# A minibinder against a Micrococcales ribonuclease H

The target is a protein from Micrococcales annotated as ribonuclease H, and the sequence used here may represent one domain of it. Its designed partner is a 94-residue minibinder.

Target sequence: MTAAPGNPPAPHGLHHVELWVPVHERTLGPWGWLLGRLGYACTSTWADGSRWDLGDTYLVLESGPDVQPVPHDRVRPGVNHLAFWAGAPGDVDTLMRDAVGRGWQPLFADRYPHAGGPDHYAGYLEDGDGFEVELVAAPEVVTPRPAA

Starting binder sequence: KITIEFDEDGIVEIKIELDKDGDGDEPKLKEDDDNVILIFPNGEEVEIDKDIIELELDEDGDEATLKISQEDASVLIGELAYASGKNNLKFKLV

The two are predicted to dock like this:
Amino acid sequence: MTAAPGNPPAPHGLHHVELWVPVHERTLGPWGWLLGRLGYACTSTWADGSRWDLGDTYLVLESGPDVQPVPHDRVRPGVNHLAFWAGAPGDVDTLMRDAVGRGWQPLFADRYPHAGGPDHYAGYLEDGDGFEVELVAAPEVVTPRPAA
Amino acid sequence: KITIEFDEDGIVEIKIELDKDGDGDEPKLKEDDDNVILIFPNGEEVEIDKDIIELELDEDGDEATLKISQEDASVLIGELAYASGKNNLKFKLV
């Protein structure tokens, strides 16, 4: 079945997220690198902000006169972290290694890659301003086999 | 100074002021058959695949302009922003 002309599928999920950061110029390096590696495109900018699109969703990174120039505090009510699909398990491994040289520090290294549970393949990173991200692997597609 | 400029056709222009006189305040540019390499004052290098860019140097060698698709530019923007910040260079998104 094909969609009728002039009736495209409606988008779903989050429309966007705005991440208010202390100093946008400082955030651009680590986050621009990461979002680019995750397939986001930087689609617009302004004096103290930038917009990063993937599909029908976008992120805004922004500082400015209304933003308090202090580090993020994950233990205050609000956002603890953002999680992104990051490809296959091997892609997550590569991103986790590469991120260290790009302003990110690994979290929960002693439980990597299953800190979120035995069926959850993911890595966790913190930037220099206290923001945490999670890089989640898609489930692997395998051909079923009889048990050995 | 590095300036990132978005145009209407999904092309990003990256303008990079270069260290022409060896005073050490701006990045240097070298290239080989496959890559353009920016060398920042702290020694950090950003390597750019020539297959995804068009490179133009001005006549005086003071400025490089890279043209790159918006889709291909995102990692490079982050790498240039990070390197610029570590070297106290001006980085501007337009």
């Amino acid at each position: 079945m094909t969609a009728a002309p002039g009736n495209p599928p409606a988008p779903h999920g989050l429309h966007h997220v705005e991440l208010w950061v202390p100093v946008h110029e400082r955030t651009l390096g680590p986050w621009g690198w990461l979002l680019g590696r995750l397939g986001y495109a930087c689609t617009s900018t302004w004096a103290d902000g930038s917009r990063w699109d993937l599909g029908d969703t976008y992120l805004v990174l922004e500082s400015g006169p209304d933003v308090q120039p202090v580090p993020h505090d994950r233990v205050r009510p609000g956002v603890n972290h953002l999680a992104f699909w990051a490809g296959a398990p091997g892609d997550v491994d590569t991103l986790m290694r590469d991120a260290v040289g790009r302003g990110w520090q690994p979290l929960f290294a002693d439980r990597y890659p299953h800190a979120g549970g035995p069926d959850h393949y993911a890595g966790y990173l913190e930037d220099g301003d206290g923001f945490e991200v999670e890089l989640v692997a898609a489930p692997e597609v395998v051909t079923p086999r009889p048990a050995a | 100074k590095i300036t990132i400029e978005f145009d209407e056709d999904g092309i990003v222009e990256i303008k990079i002021e270069l260290d022409k006189d060896g005073d050490g305040d701006e990045p240097k540019l070298k290239e080989d058959d496959d890559n353009v390499i920016l060398i920042f004052p702290n020694g950090e290098e950003v390597e750019i695949d020539k297959d995804i860019i068009e490179l133009e140097l001005d006549e005086d060698g003071d400025e490089a302009t890279l043209k790159i698709s918006q889709e291909d530019a995102s990692v490079l923007i982050g790498e240039l922003a990070y390197a610029s910040g570590k070297n106290n260079l001006k980085f501007k998104l337009v």

The site on the target combines a helical stretch from H24 to R37, a strand running from A41 to W46, and a loop containing G101, R102 and G103. Glycines in the helical stretch leave backbone exposed near the hydrophobic L28 and W33. The starting binder lays its helix across this surface, while its first and last strands meet the target's strand.

All structures and binding outcomes described here are computational estimates, and none has been measured. Each mutant carries one change to the binder and is compared with the template, the best design up to that point.

## S74Y

S74, in the binder's helix, hydrogen-bonds to the backbone of target Y40 and C42. Replacing it with tyrosine is predicted to weaken binding greatly, and the starting design remains the template. The mutant cannot be placed on the target with confidence, so its contacts are unknown. Tyrosine keeps a hydroxyl but holds it much farther out, and its ring probably has no room where serine lies close to the target's main chain.

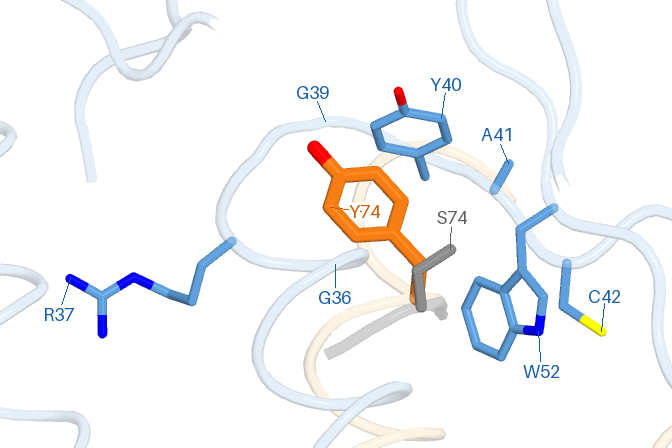
S74Y beside target Y40, C42 and neighboring residues, with the old side chain in gray, the new one in orange and the target's residues in blue. These views use one predicted model apiece and draw its polar contacts as dashes; some don't hold up in repeat predictions, and the text doesn't count them.

## Q70I

One helical turn earlier, binder Q70 rests against target C42 and T43. The isoleucine mutant ranks worse and is set aside. It too lacks a reliable modelled position on the target. A plausible explanation is that glutamine's flexible, polar side chain suits this strand edge better than a shorter, branched hydrocarbon.

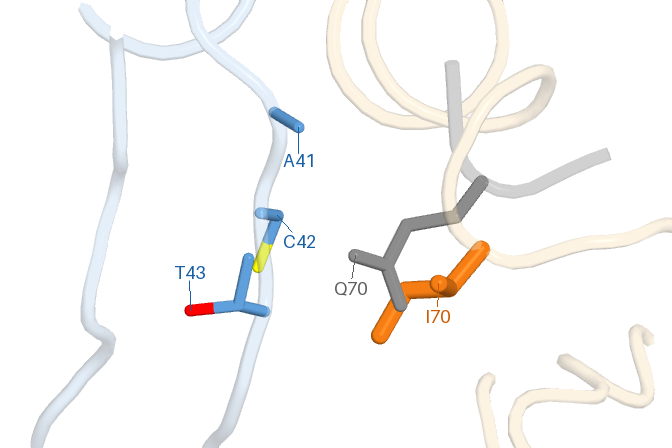
Q70I shown with target A41, C42 and T43.

## G85D

G85, toward the far end of the binder's helix, has no persistent contact with the target. Aspartate here brings a large predicted gain, and G85D becomes the template. The new side chain only grazes target R26. A negative charge near that arginine may be favorable, and replacing glycine may also steady the helix, but so light a contact does not by itself explain the size of the gain.

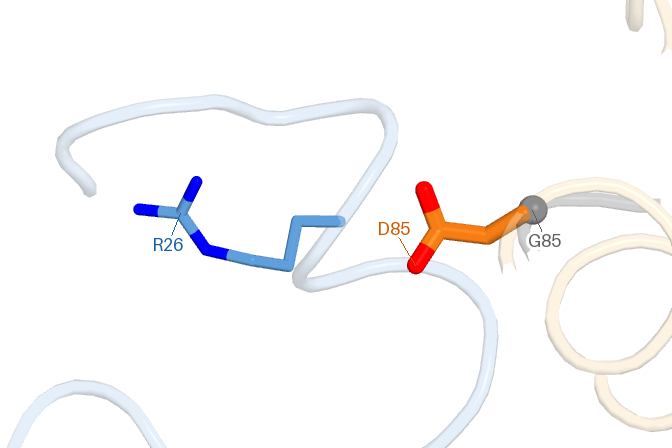
G85D and target R26.

## L93R

L93, on the binder's last strand, lies against target L28 and T45. Changing it to arginine is predicted to destabilize the complex, so the template keeps leucine. R93 leaves target L28, touches H24, T45 and W46, and hydrogen-bonds to the backbone of A47. Binder F6 also gains contact with target T43 and S44. New contacts evidently do not guarantee a better design, and the cost of confining a long, charged side chain may outweigh them here.

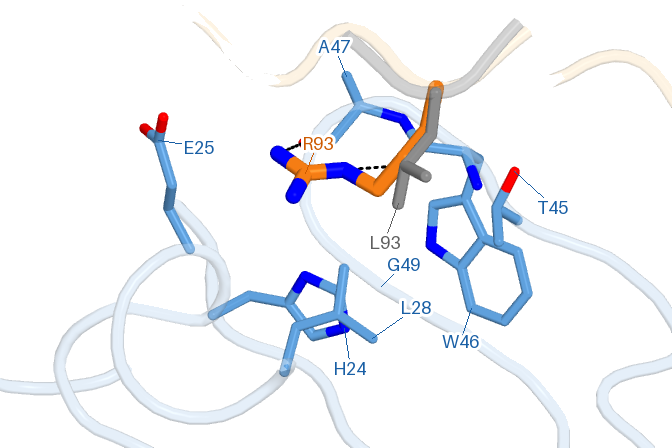
L93R among target H24, L28, T45, W46 and A47.

## L93Q

The same leucine, touching target L28 and T45, is next replaced by glutamine. Predicted binding is essentially unchanged, and the change is not kept. Q93 holds on to target T45 but loses L28, while binder F6 picks up target T43. This suggests that the position accepts a neutral polar residue and that its hydrophobic contact with L28 is dispensable.

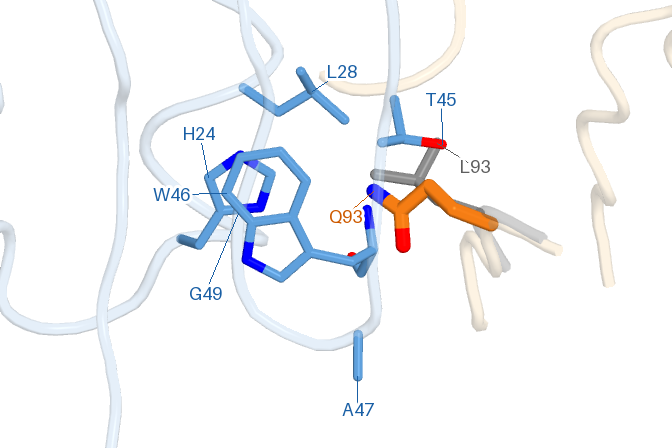
L93Q with target H24, L28, T45 and W46 around it.

## Y82H

Y82 projects from the binder's helix to cover target G29 and P30 along with the G101 to G103 loop, where it hydrogen-bonds to the backbone of G103. With histidine in its place the design ranks far worse and is dropped. H82 still touches target G29 and R102 and bonds to the backbone of G101, but it loses P30 and G103. The smaller ring probably cannot span helix and loop as tyrosine does.

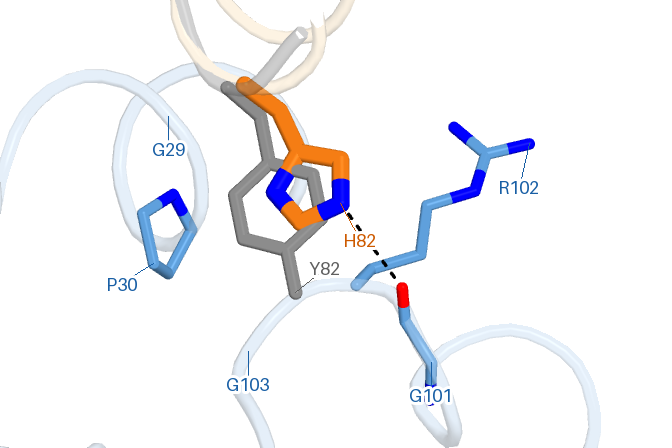
Y82H between target G29 and P30 and the loop residues G101, R102 and G103.

## F91Q

F91, on the binder's last strand, sits against target L28. Glutamine gives a predicted loss, and phenylalanine stays. Q91 makes no lasting contact, and the effect spreads: binder L93 loses target L28 and T45, and binder Y82 loses its bond to target G103, although binder F6 gains target T43 and S44. The aromatic ring seems both to cover L28 and to help position its neighbors.

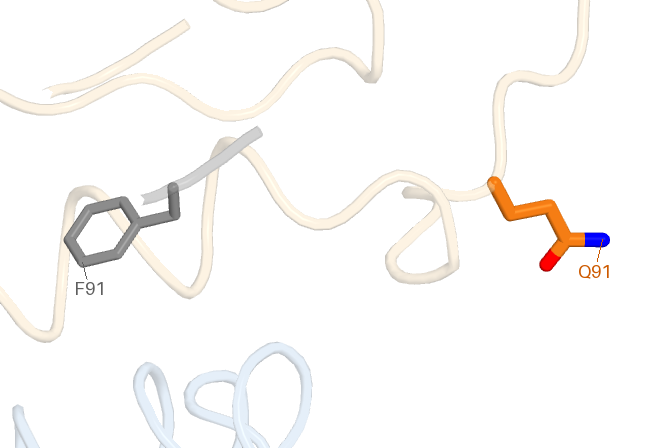
F91Q, with the old binder laid onto the new pose and no target residue close enough to be drawn.

## G78S

G78, in the middle of the binder's helix, lightly brushes target L28, G29, G32 and W33. The change to serine is predicted to weaken binding and is not carried forward. S78 presses on target G32, while binder S74 loses its bond to target Y40 and binder V75 leaves target G36 and R37. Binder F6 gains target T43 and S44, and binder Y82 bonds to the backbone of target G101. The likely problem is spacing, since even a small side chain can disturb helices that approach glycine to glycine.

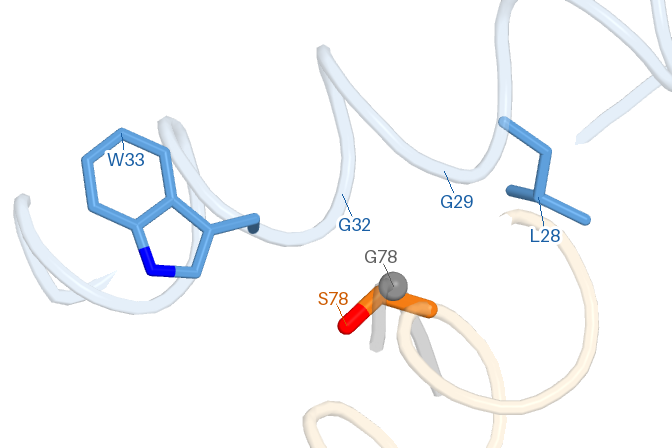
G78S facing target L28, G29, G32 and W33.

## L93T

Binder L93, still in contact with target L28 and T45, is now changed to threonine. This is predicted to stabilize the complex, and the template becomes G85D+L93T. T93 gives up target L28, keeps T45 and hydrogen-bonds to the backbone of W46. Binder F6 adds target T43 and S44, as it does in some worse-ranking mutants, and binder D85 settles against target R26. Threonine favors strands and holds its hydroxyl near the main chain, so it probably makes its bond with less cost in flexibility than the longer arginine or glutamine would incur.

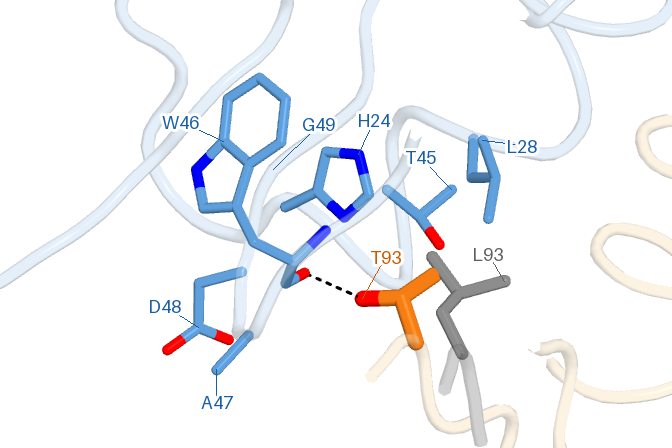
L93T beside target H24, L28, T45 and W46.

## L89V

L89 lies in a binder loop and makes only glancing contact with target E25. The valine mutant ranks about the same, and the template stands. V89 has no consistent contact with the target, which suggests that the leucine's reach toward E25 contributes little.

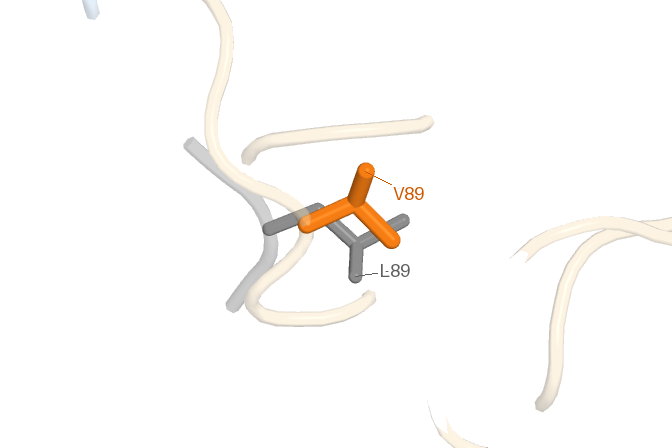
L89V, with no target residue near enough to be drawn.

## E79G

E79, in the binder's helix, forms a salt bridge with target R102. Glycine at this position causes a large predicted loss, so glutamate is retained. No trustworthy arrangement of the complex emerges for this mutant. Losing the charge pair is a likely cause, but the change also puts a second consecutive glycine in the helix, and the two effects cannot be separated.

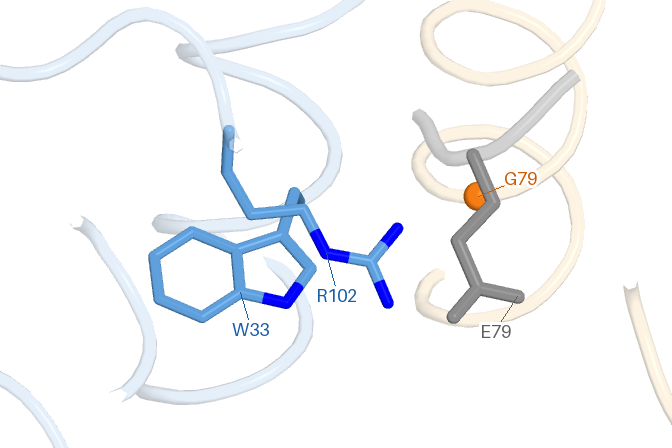
E79G with target W33 and R102.

## V94F

V94, the binder's C-terminal residue, hydrogen-bonds through its backbone to target T45. Phenylalanine leaves predicted binding about where it was and is not adopted. F94 makes the same bond and adds no steady contact. The position appears to act through its main chain, which either residue can supply.

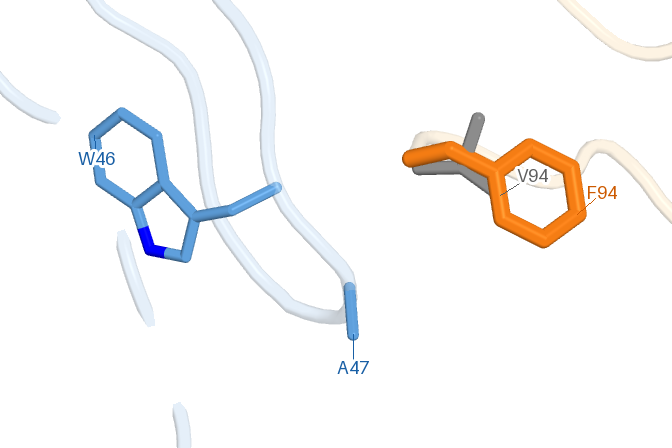
V94F near target W46 and A47.

## T93I

Binder T93 touches target T45 and bonds to the backbone of W46. With isoleucine instead, the design ranks worse, and threonine remains in the template. I93 contacts target L28 and T45 but cannot make the side-chain hydrogen bond. Binder F6 also loses target T43 and S44, and binder Q70 loses T43. Because both residues branch at the beta carbon, the comparison suggests that threonine's advantage comes from its hydroxyl and small size rather than from branching alone.

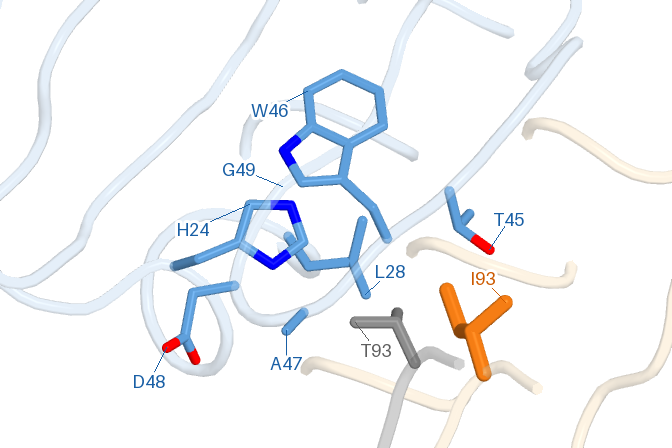
T93I shown with target H24, L28, T45 and W46.

## I4L

I4, on the binder's first strand, just reaches target T45. Its isomer leucine is predicted to strengthen binding, making I4L+G85D+L93T the template. L4 touches T45 just as lightly, so the contacts do not explain the gain. A subtle adjustment of the binder's own packing is one possibility.

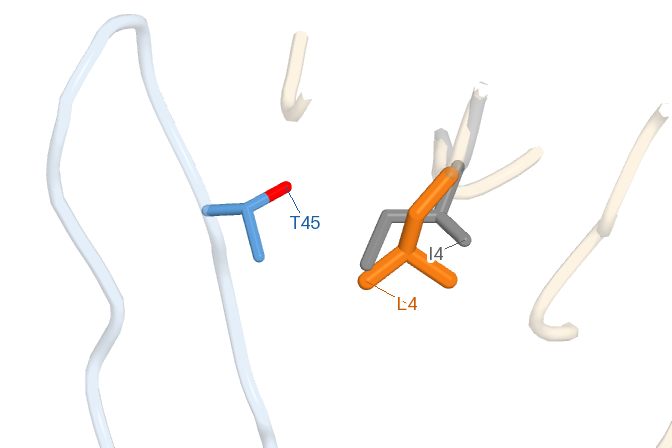
I4L and target T45.

## F6V

F6, on the same binder strand, lies along target C42, T43, S44 and T45. The smaller valine yields a predicted gain and joins the template. V6 keeps contact with C42, T43 and S44 and forms a backbone hydrogen bond to T45. Binder L4 now rests firmly against target T45, binder K92 forms a salt bridge with target E25, and binder T93 reaches target H24. In exchange, binder S74 loses its bond to target C42 and binder F91 loses its packing against target E25. Removing the bulky ring probably lets the strands approach closely enough for their backbones to pair.

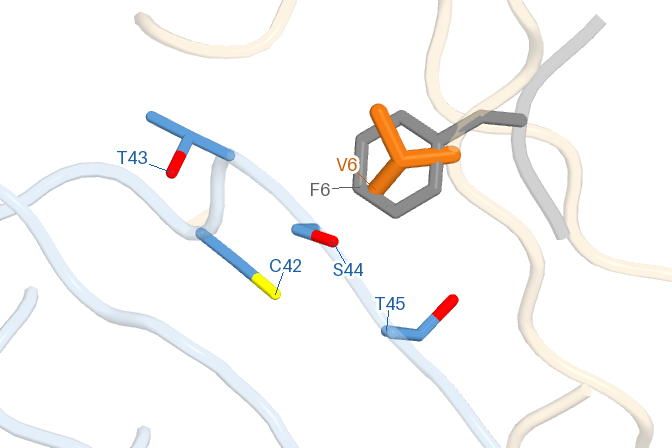
F6V along target C42, T43, S44 and T45.

## The resulting design

The best design overall is I4L+F6V+G85D+L93T. It ranks far better than the starting binder, and its interface is predicted with confidence.

Final binder sequence: KITLEVDEDGIVEIKIELDKDGDGDEPKLKEDDDNVILIFPNGEEVEIDKDIIELELDEDGDEATLKISQEDASVLIGELAYASDKNNLKFKTV

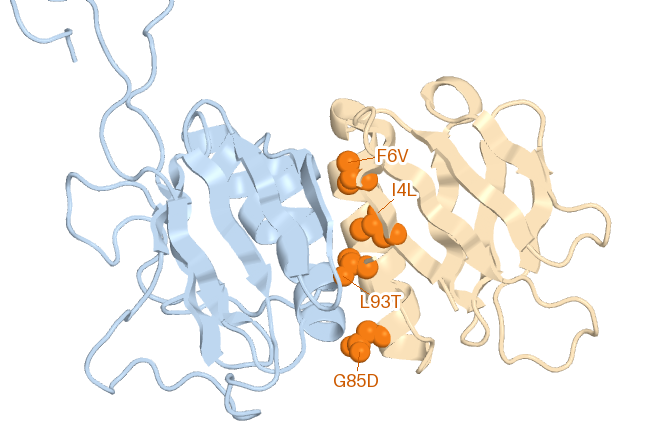
The whole final complex, with the target in pale blue, the binder in pale orange and the side chains that differ from the start as orange spheres.

## What this target wants from a binder

Along the target's strand, the predictions favor compact side chains and hydrogen bonds to the main chain. Binder V6 and V94 bond through their backbones to target T45, with binder L4 alongside, while binder T93 bonds to the backbone of target W46, D48 and G49. Nearby, the binder's helix does best with a small hydroxyl at S74 and a flexible polar residue at Q70.

Over the target's helix and loop, the predictions favor glycine at binder position 78, tyrosine at 82 to reach from target P30 to G103, and an aromatic ring at 91 over target L28. Favored acidic residues face the target's arginines, with binder E79 paired to R102 and binder D85 near R26. Binder V75, I77, A81 and K92 also contribute modelled contacts, though their alternatives are untested.

The changes predicted to do harm are added bulk at binder positions 74 and 78, isoleucine at 70, glycine at 79, smaller polar replacements for Y82 and F91, and arginine or isoleucine in place of the favored threonine at 93. Binder positions 89 and 94 appear tolerant, at least of the hydrophobic replacements tried.